Stepwise replacements in a minibinder against a CGNR zinc finger protein

The target was a zinc finger CGNR domain-containing protein from Actinomycetes.

Target sequence: MSFIFVSGNLALDFMGTLKWRRTEPEELLVTPADLGRWAVEAGVMSEEPVVDAADLWRMRALREAVYRLVTTAMDGRPWPDDDLRVVNEQAAGAPPRMRLTPAGLVRSGDAGAVASSVARSAAELLSELGELRIRECALEECTRIFIDRSRGGNRQWCGMEECGNRVKVANYRSRRNKAATSTVRAHP

Starting binder sequence: NSDSEDRRWERDYREFQRLQRRLIRLERKLIRLIEEKNEEGAARIYRKYLRVQRKLQRIARRLRRQ

Predicted complex (target, then binder):
């Protein structure tokens, strides 16, 4: 299964590895190997790091702490201290080691370096939320969060084709409902 | 009525905060169970985690509608 990178930020893409959070959540990081593969596909590592079960769960916990911090900030509420602690602890860890070769940049490290990369991205994102257009996909069940960098500030869905199609259907229904509501409003 | 809606929102908000703290405790417990190689216990805690997370997300949706 290929991971999806449509949110415009490493930490936001990481949150997308748990899909459909309000209905029947689908976990894409099922095994430690899935986390290793994610790290390569995300560009955090050049080769899959060795990951054990405890590493996987620490990364899932980091993902959920980041998700709560982002959504709490989007709702205008203060950040929970426990979630800040999780992010800060992981961001303090060593990032991947980098080595420049004639064939390009090689990134290496362990699961802790993956956590550090994600946590650092999250910390930067959270510090800049007021300057960014951070949105949740217009499809209610999707729950994917993305940065809207569109010229008009009007990107409605996360970029997945299925979400775009369902959003278009929902907008059509809403316009029909508004037509019916306009008829009702005409009564004194 | 607006007073009834405010009381409902406040109850939802307190429940949201309670569930967030529970999720963090479940995560910590799960990690300990994995490190202890207690896979049956870990599976049970993970199922609880997913149930709590779904409830948290539904409450979060209600809070946003106001």
């Amino acid at each position: 299964m290929s991971f999806i990178f449509v949110s415009g930020n490493l930490a936001l893409d990481f949150m997308g590895t748990l899909k459909w959070r309000r209905t029947e959540p689908e976990e894409l990081l099922v095994t430690p190997a899935d986390l290793g593969r994610w790290a390569v596909e995300a560009g955090v590592m050049s080769e899959e790091p060795v990951v054990d079960a405890a590493d996987l769960w620490r990364m899932r916990a980091l993902r959920e702490a980041v998700y709560r911090l982002v959504t709490t900030a989007m709702d205008g509420r203060p950040w929970p201290d426990d979630d800040l602690r999780v992010v800060n602890e992981q961001a303090a860890g060593a990032p991947p080691r980098m080595r420049l070769t004639p064939a390009g940049l090689v990134r290496s490290g362990d699961a802790g370096a993956v956590a550090s990369s994600v946590a650092r991205s999250a910390a930067e994102l959270l510090s800049e939320l007021g300057e960014l257009r951070i949105r949740e996909c217009a499809l209610e069940e999707c729950t994917r969060i993305f940065i809207d960098r569109s010229r008009g500030g009007n990107r409605q869905w996360c970029g997945m084709e299925e979400c775009g199609n369902r959003v278009k259907v929902a907008n059509y229904r809403s316009r029909r409902n508004k037509a019916a509501t306009s008829t009702v409003r005409a009564h004194p | 009525n607006s007073d009834s809606e405010d009381r409902r929102w406040e109850r939802d908000y307190r429940e949201f905060q309670r569930l967030q703290r529970r999720l963090i405790r479940l995560e910590r417990k799960l990690i300990r169970l994995i490190e202890e190689k207690n896979e049956e216990g870990a599976a049970r805690i993970y199922r609880k985690y997913l149930r709590v997370q779904r409830k948290l997300q539904r409450i979060a949706r209600r809070l946003r509608r106001q």

No binding was measured, and every structure and outcome described here is a computed prediction.

The first step put arginine in place of the binder's Tyr46, which lay against target Trp57 and Arg60. Built into the starting design, the first parent, this replacement was predicted to preserve binding. Arginine still met Trp57 in a shifted pose, suggesting that a ring was not essential here. The parent was kept.

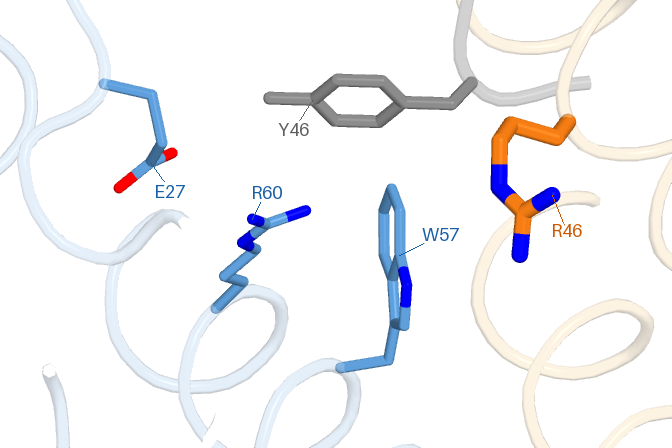
Arginine in place of Tyr46 near target Glu27, Trp57 and Arg60, with the old side chain gray, the new one orange and target residues blue. Each close-up shows one of several predicted models, with close polar atoms joined by dashes; only those that persist from model to model count as bonds in the text.

Next came glutamate in place of binder Tyr13, which had no stable contact with the target. With this replacement, the binder was expected to bind far better. Glu13 formed a salt bridge with target Arg77, so an idle position had apparently become a useful charge partner. This design became the parent.

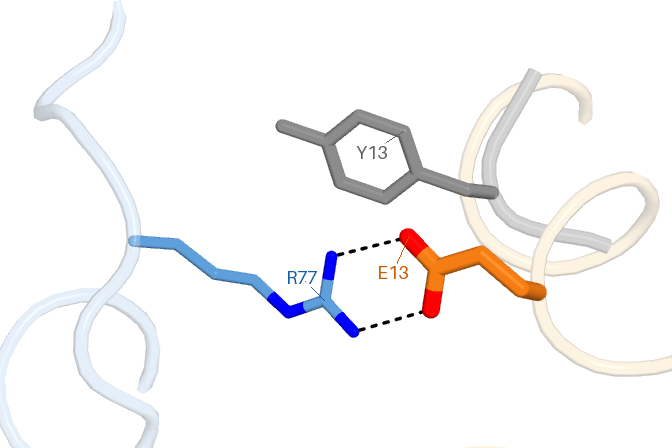
Glutamate in place of Tyr13, with target Arg77.

Step three put lysine in place of binder Arg64, which sat near target Arg22 and formed salt bridges with target Asp75 and Glu136. The replacement impaired predicted binding and was dropped. Lysine held Asp75 but lost Glu136, probably because its compact amino group could not span both acids as arginine's broad guanidinium group had.

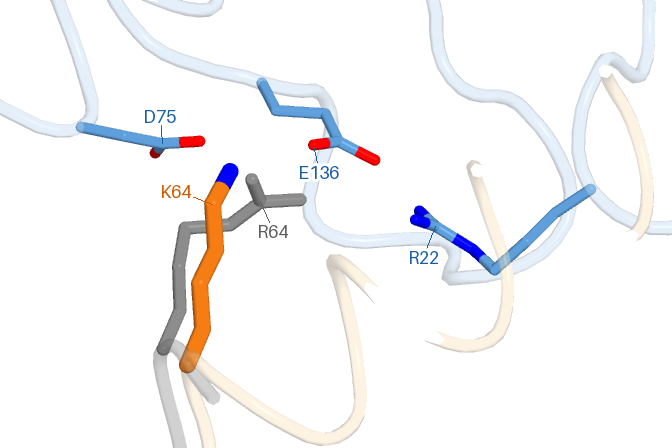
Lysine in place of Arg64, with target Arg22, Asp75 and Glu136.

Step four combined glutamate in place of binder Arg22, which had no lasting contact, with glycine in place of Arg61, which rested on the target's Arg22 and paired with its Glu140. The variant underperformed the parent in predicted binding and was set aside. Glu22 found no partner, and Gly61 only grazed target Arg22. The lost salt bridge and glycine's poor fit to helices were plausible, unseparated causes.

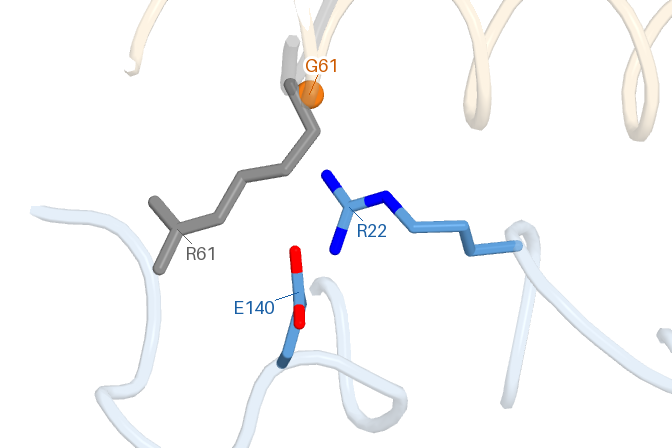
Glycine in place of Arg61, with target Arg22 and Glu140.

Step five gave the binder phenylalanine in place of Tyr49, arginine in place of Gln57 and glutamine in place of Arg58. Tyr49 had hydrogen-bonded to target Glu64 and Arg68, Gln57 to target Tyr67, and both Gln57 and Arg58 to target Arg22. Judged against the parent, the set conferred greatly diminished predicted binding and was discarded. In a different pose, Phe49 met target Trp57, Arg57 brushed target Pro25 and Gln58 lost contact. The missing hydrogen bonds may have anchored the second helix.

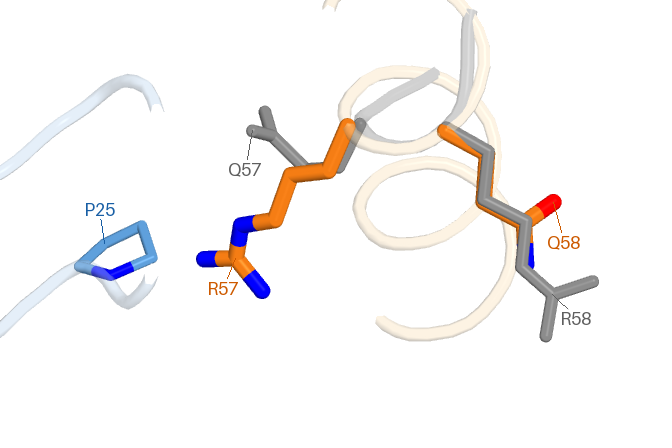
Arginine in place of Gln57 and glutamine in place of Arg58 near target Pro25, with the old binder laid onto the new pose.

Step six put alanine in place of binder Leu50, which touched target Leu18, and glutamine in place of Arg54, which lay along target Arg22 and Thr23 and hydrogen-bonded to the latter's backbone. The pair seemed to hurt modelled binding severely, and the parent stood. No reliable pose emerged. Either shortened side chain might have loosened the hold on this target loop.

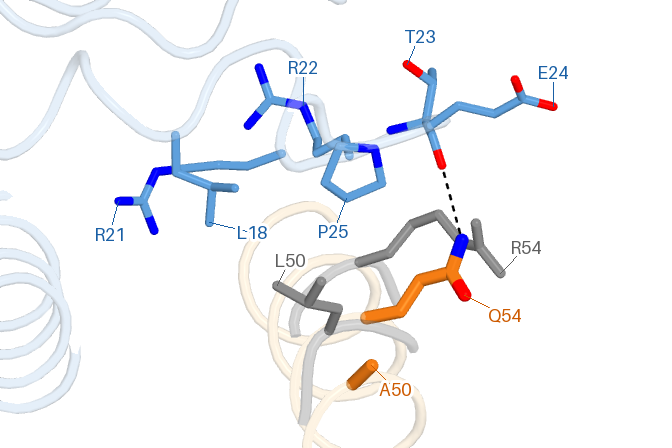
Glutamine in place of Arg54 and alanine in place of Leu50, with target Leu18 and Arg21 through Pro25.

Step seven introduced phenylalanine in place of binder Ile34, aspartate in place of Arg58 and lysine in place of Leu63. The old residues had, respectively, contacted target Ala54 and Trp57, hydrogen-bonded to the backbone of target Arg22, and grazed target Arg77. Built into the parent, the set was predicted to loosen binding greatly and was abandoned. The pose shifted, with Phe34 on target Ala53, Ala54 and Trp57, and neither Asp58 nor Lys63 holding contact. Added bulk or the lost hydrogen bond could have been responsible.

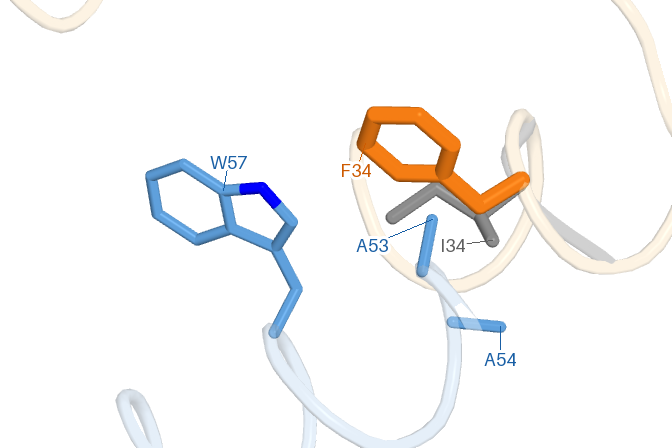
Phenylalanine in place of Ile34 near target Ala53, Ala54 and Trp57, with the old binder laid onto the new pose.

Step eight put tyrosine in place of binder Phe16, leucine in place of Ala42 and tyrosine in place of Gln57. These had contacted, in turn, target Arg77, target Trp57, and target Arg22 and Tyr67. With all three, the binder was expected to bind better, and it became the parent. In a shifted pose, Tyr16 added target Thr72, while Leu42 had no stable contact. Tyr57 nestled among target Leu18, Arg21, Arg22 and Tyr67, hydrogen-bonding to target Arg21 and Glu64. A ring with a polar tip plausibly suited this mixed surface, although no replacement was tested alone.

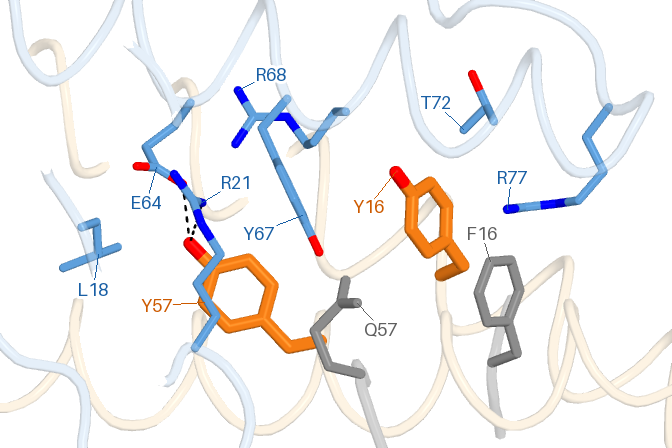
Tyrosines in place of Gln57 and Phe16, with target Leu18, Arg21, Glu64, Tyr67, Arg68, Thr72 and Arg77.

Step nine put tyrosine in place of binder Glu13, the partner of target Arg77, and arginine in place of Glu27, which touched target Ala61 and paired with target Arg68. The combination badly impaired predicted binding and was dropped. No dependable pose was found. Undoing the gain of step two probably contributed, and Arg27 may also have repelled Arg68.

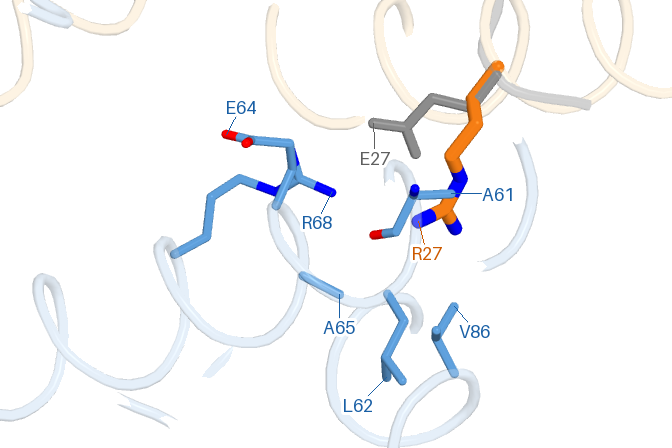
Arginine in place of Glu27, laid onto the earlier pose, with target Ala61, Leu62, Glu64, Ala65, Arg68 and Val86.

Step ten tried glutamine alone in place of binder Glu27, the same partner of target Ala61 and Arg68. The variant's predicted binding paralleled that of the parent, which was retained. Gln27 gave up the salt bridge but hydrogen-bonded to the backbone of Ala61, suggesting that negative charge was dispensable here.

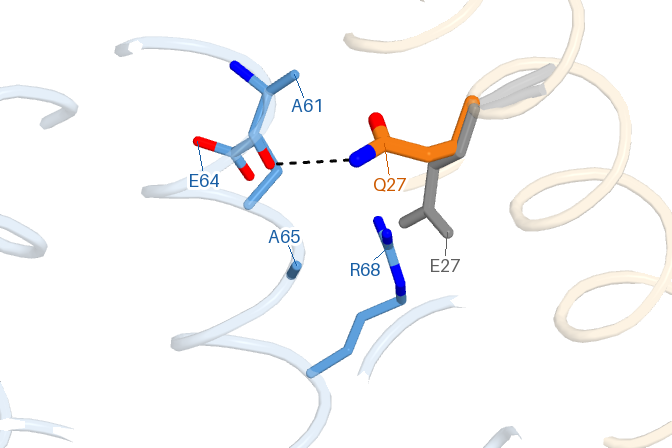
Glutamine in place of Glu27 near target Ala61, Glu64, Ala65 and Arg68, with the old binder laid onto the new pose.

Step eleven put phenylalanine in place of both binder Tyr16 and Tyr57, and glutamate in place of Gln20. Tyr16 had touched target Thr72 and Arg77, Tyr57 had hydrogen-bonded to target Arg21 and Glu64, and Gln20 to target Asp83. Judged against the parent, predicted binding was greatly diminished, and the set was discarded. There was no trustworthy pose. Losing the hydroxyls, or setting an acid beside Asp83, could each have been costly.

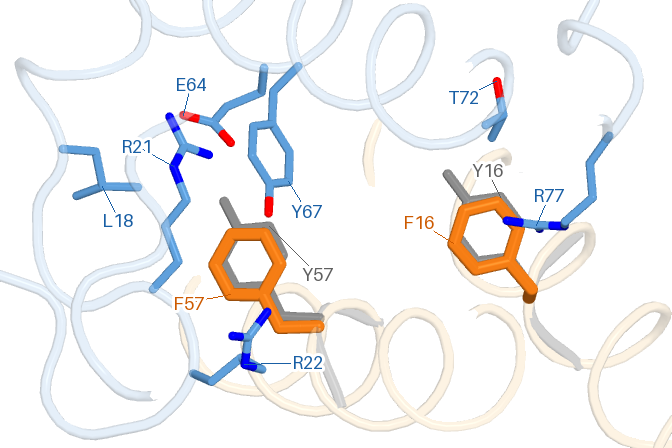
Phenylalanines in place of Tyr57 and Tyr16, laid onto the earlier pose, with target Leu18, Arg21, Arg22, Glu64, Tyr67, Thr72 and Arg77.

Step twelve used histidine in place of binder Tyr46, glutamine in place of Arg54 and methionine in place of Ala60. Tyr46 had rested on target Trp57, while Arg54 only skimmed target Thr23 through Pro25, and Ala60 target Asp75. The set seemed not to matter for modelled binding, and the parent stayed. His46 kept Trp57, Gln54 brushed Thr23, and Met60 reached target Tyr67 and Thr71. Tolerance of Gln54 cast suspicion on Ala50 in step six, though the parents differed.

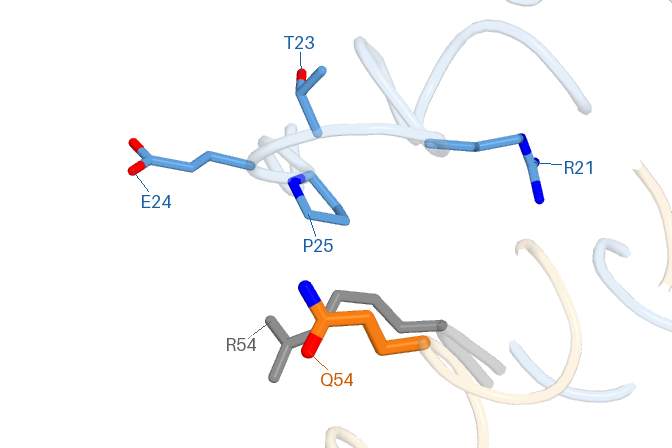
Glutamine in place of Arg54, with target Arg21, Thr23, Glu24 and Pro25.

Step thirteen put histidine in place of binder Glu35, which paired with target Arg58, and phenylalanine in place of Arg54, lightly touching target Thr23 through Pro25. Built into the parent, the pair was predicted to loosen binding sharply and was abandoned. No pose could be assigned confidently. A rigid ring may have suited that polar loop poorly, but the replacements were not separated.

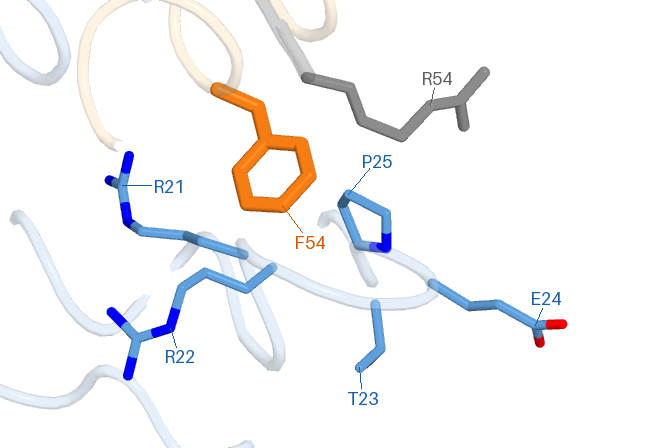
Phenylalanine in place of Arg54, with target Arg21 through Pro25.

Step fourteen put alanine in place of binder Ile34, which contacted target Ala53, Ala54 and Trp57, and histidine in place of Tyr46, also on Trp57. With these replacements, the binder was expected to bind better, and it became the parent. Both kept those contacts. Binder Leu42 now reached Trp57, while binder Gln53 and Arg54 hydrogen-bonded to target Glu64 and Thr23, respectively, and binder Tyr57 lost its bond to Glu64. Together, the smaller side chains perhaps let the helices settle around the tryptophan.

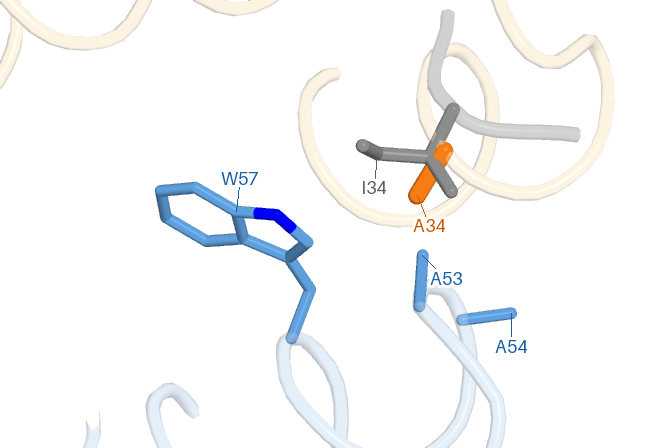
Alanine in place of Ile34, with target Ala53, Ala54 and Trp57.

Step fifteen put arginine in place of binder Glu35, the salt-bridge partner of target Arg58. The replacement left predicted binding about level and was not kept. Arg35 now faced a like charge at little apparent cost, so the lost bridge alone seemed unlikely to explain step thirteen.

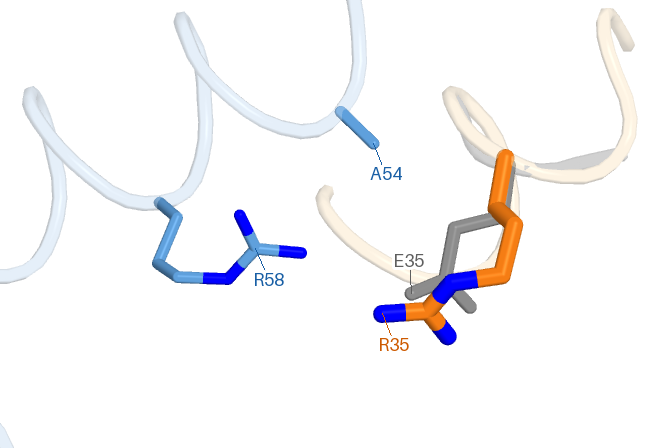
Arginine in place of Glu35, with target Ala54 and Arg58.

Step sixteen put alanine in place of binder Glu5, which had no stable target contact. The variant's predicted binding paralleled that of the parent, which remained. Ala5 likewise stayed clear of the target, presumably explaining the indifference.

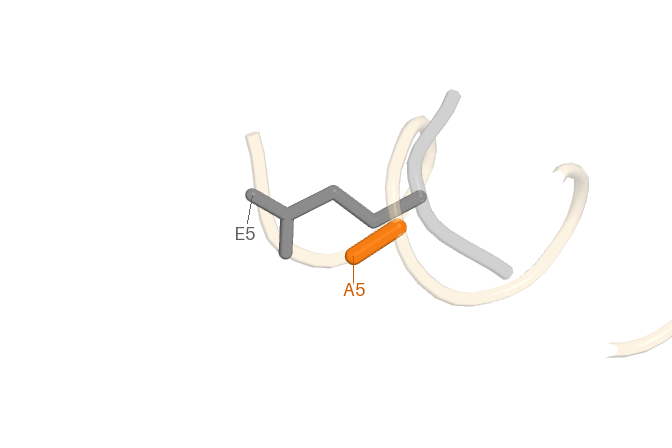
Alanine in place of Glu5, with no target residue near enough to draw.

Step seventeen combined valine in place of binder Ile24, which touched target Asp82, with lysine in place of Arg65, which had no lasting contact. Judged against the parent, they conferred no clear change in predicted binding and were not adopted. Val24 still met Asp82 and Lys65 remained free, so little had apparently been disturbed.

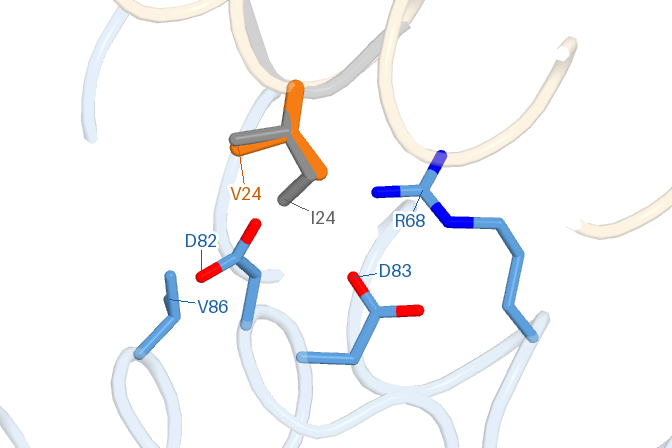
Valine in place of Ile24, with target Arg68, Asp82, Asp83 and Val86.

Step eighteen put serine in place of binder Gln20, which touched target Pro80 and hydrogen-bonded to target Asp83, and again valine in place of Ile24, beside target Asp82. The pair seemed not to matter for modelled binding, and the parent was kept. Val24 still touched Asp82, and Ser20 retained both partners, suggesting that a small hydrogen-bond donor sufficed.

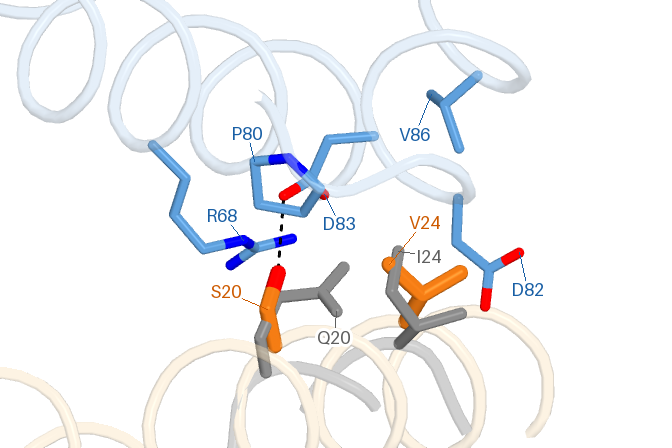
Serine in place of Gln20 and valine in place of Ile24, with target Arg68, Pro80, Asp82, Asp83 and Val86.

The best design overall came from step fourteen and carried Glu13, Tyr16, Ala34, Leu42, His46 and Tyr57. It was predicted to bind far better than the start, with a confidently modelled interface.

Final binder sequence: NSDSEDRRWERDEREYQRLQRRLIRLERKLIRLAEEKNEEGLARIHRKYLRVQRKLYRIARRLRRQ

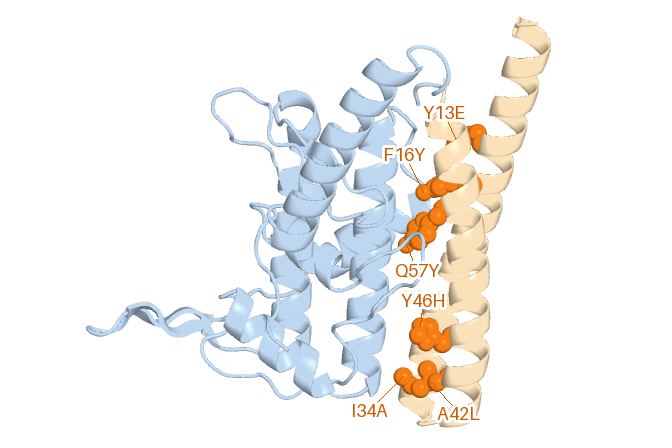
The final complex, with the target pale blue, the binder pale orange and side chains differing from the start as orange spheres.

The predictions favored glutamate at binder position 13, facing target Arg77, and arginine over lysine at 64, spanning target Asp75 and Glu136. These were the preferences isolated by single replacements. Combined replacements supported tyrosines at binder positions 16 and 57, arginine at 61 for target Glu140, and Ala34 with His46 around target Trp57, which binder Leu30, Ile31 and Leu42 also covered. A neutral hydrogen-bond donor suited binder position 20, while the acids at 27 and 35 were individually replaceable.

The predictions disfavored combinations that placed phenylalanine at binder position 34 or 54, removed Leu50 or Arg58, set an acid against target Asp83 or an arginine at binder position 27, or stripped hydroxyls from the interface tyrosines, although the blame within each combination remained uncertain.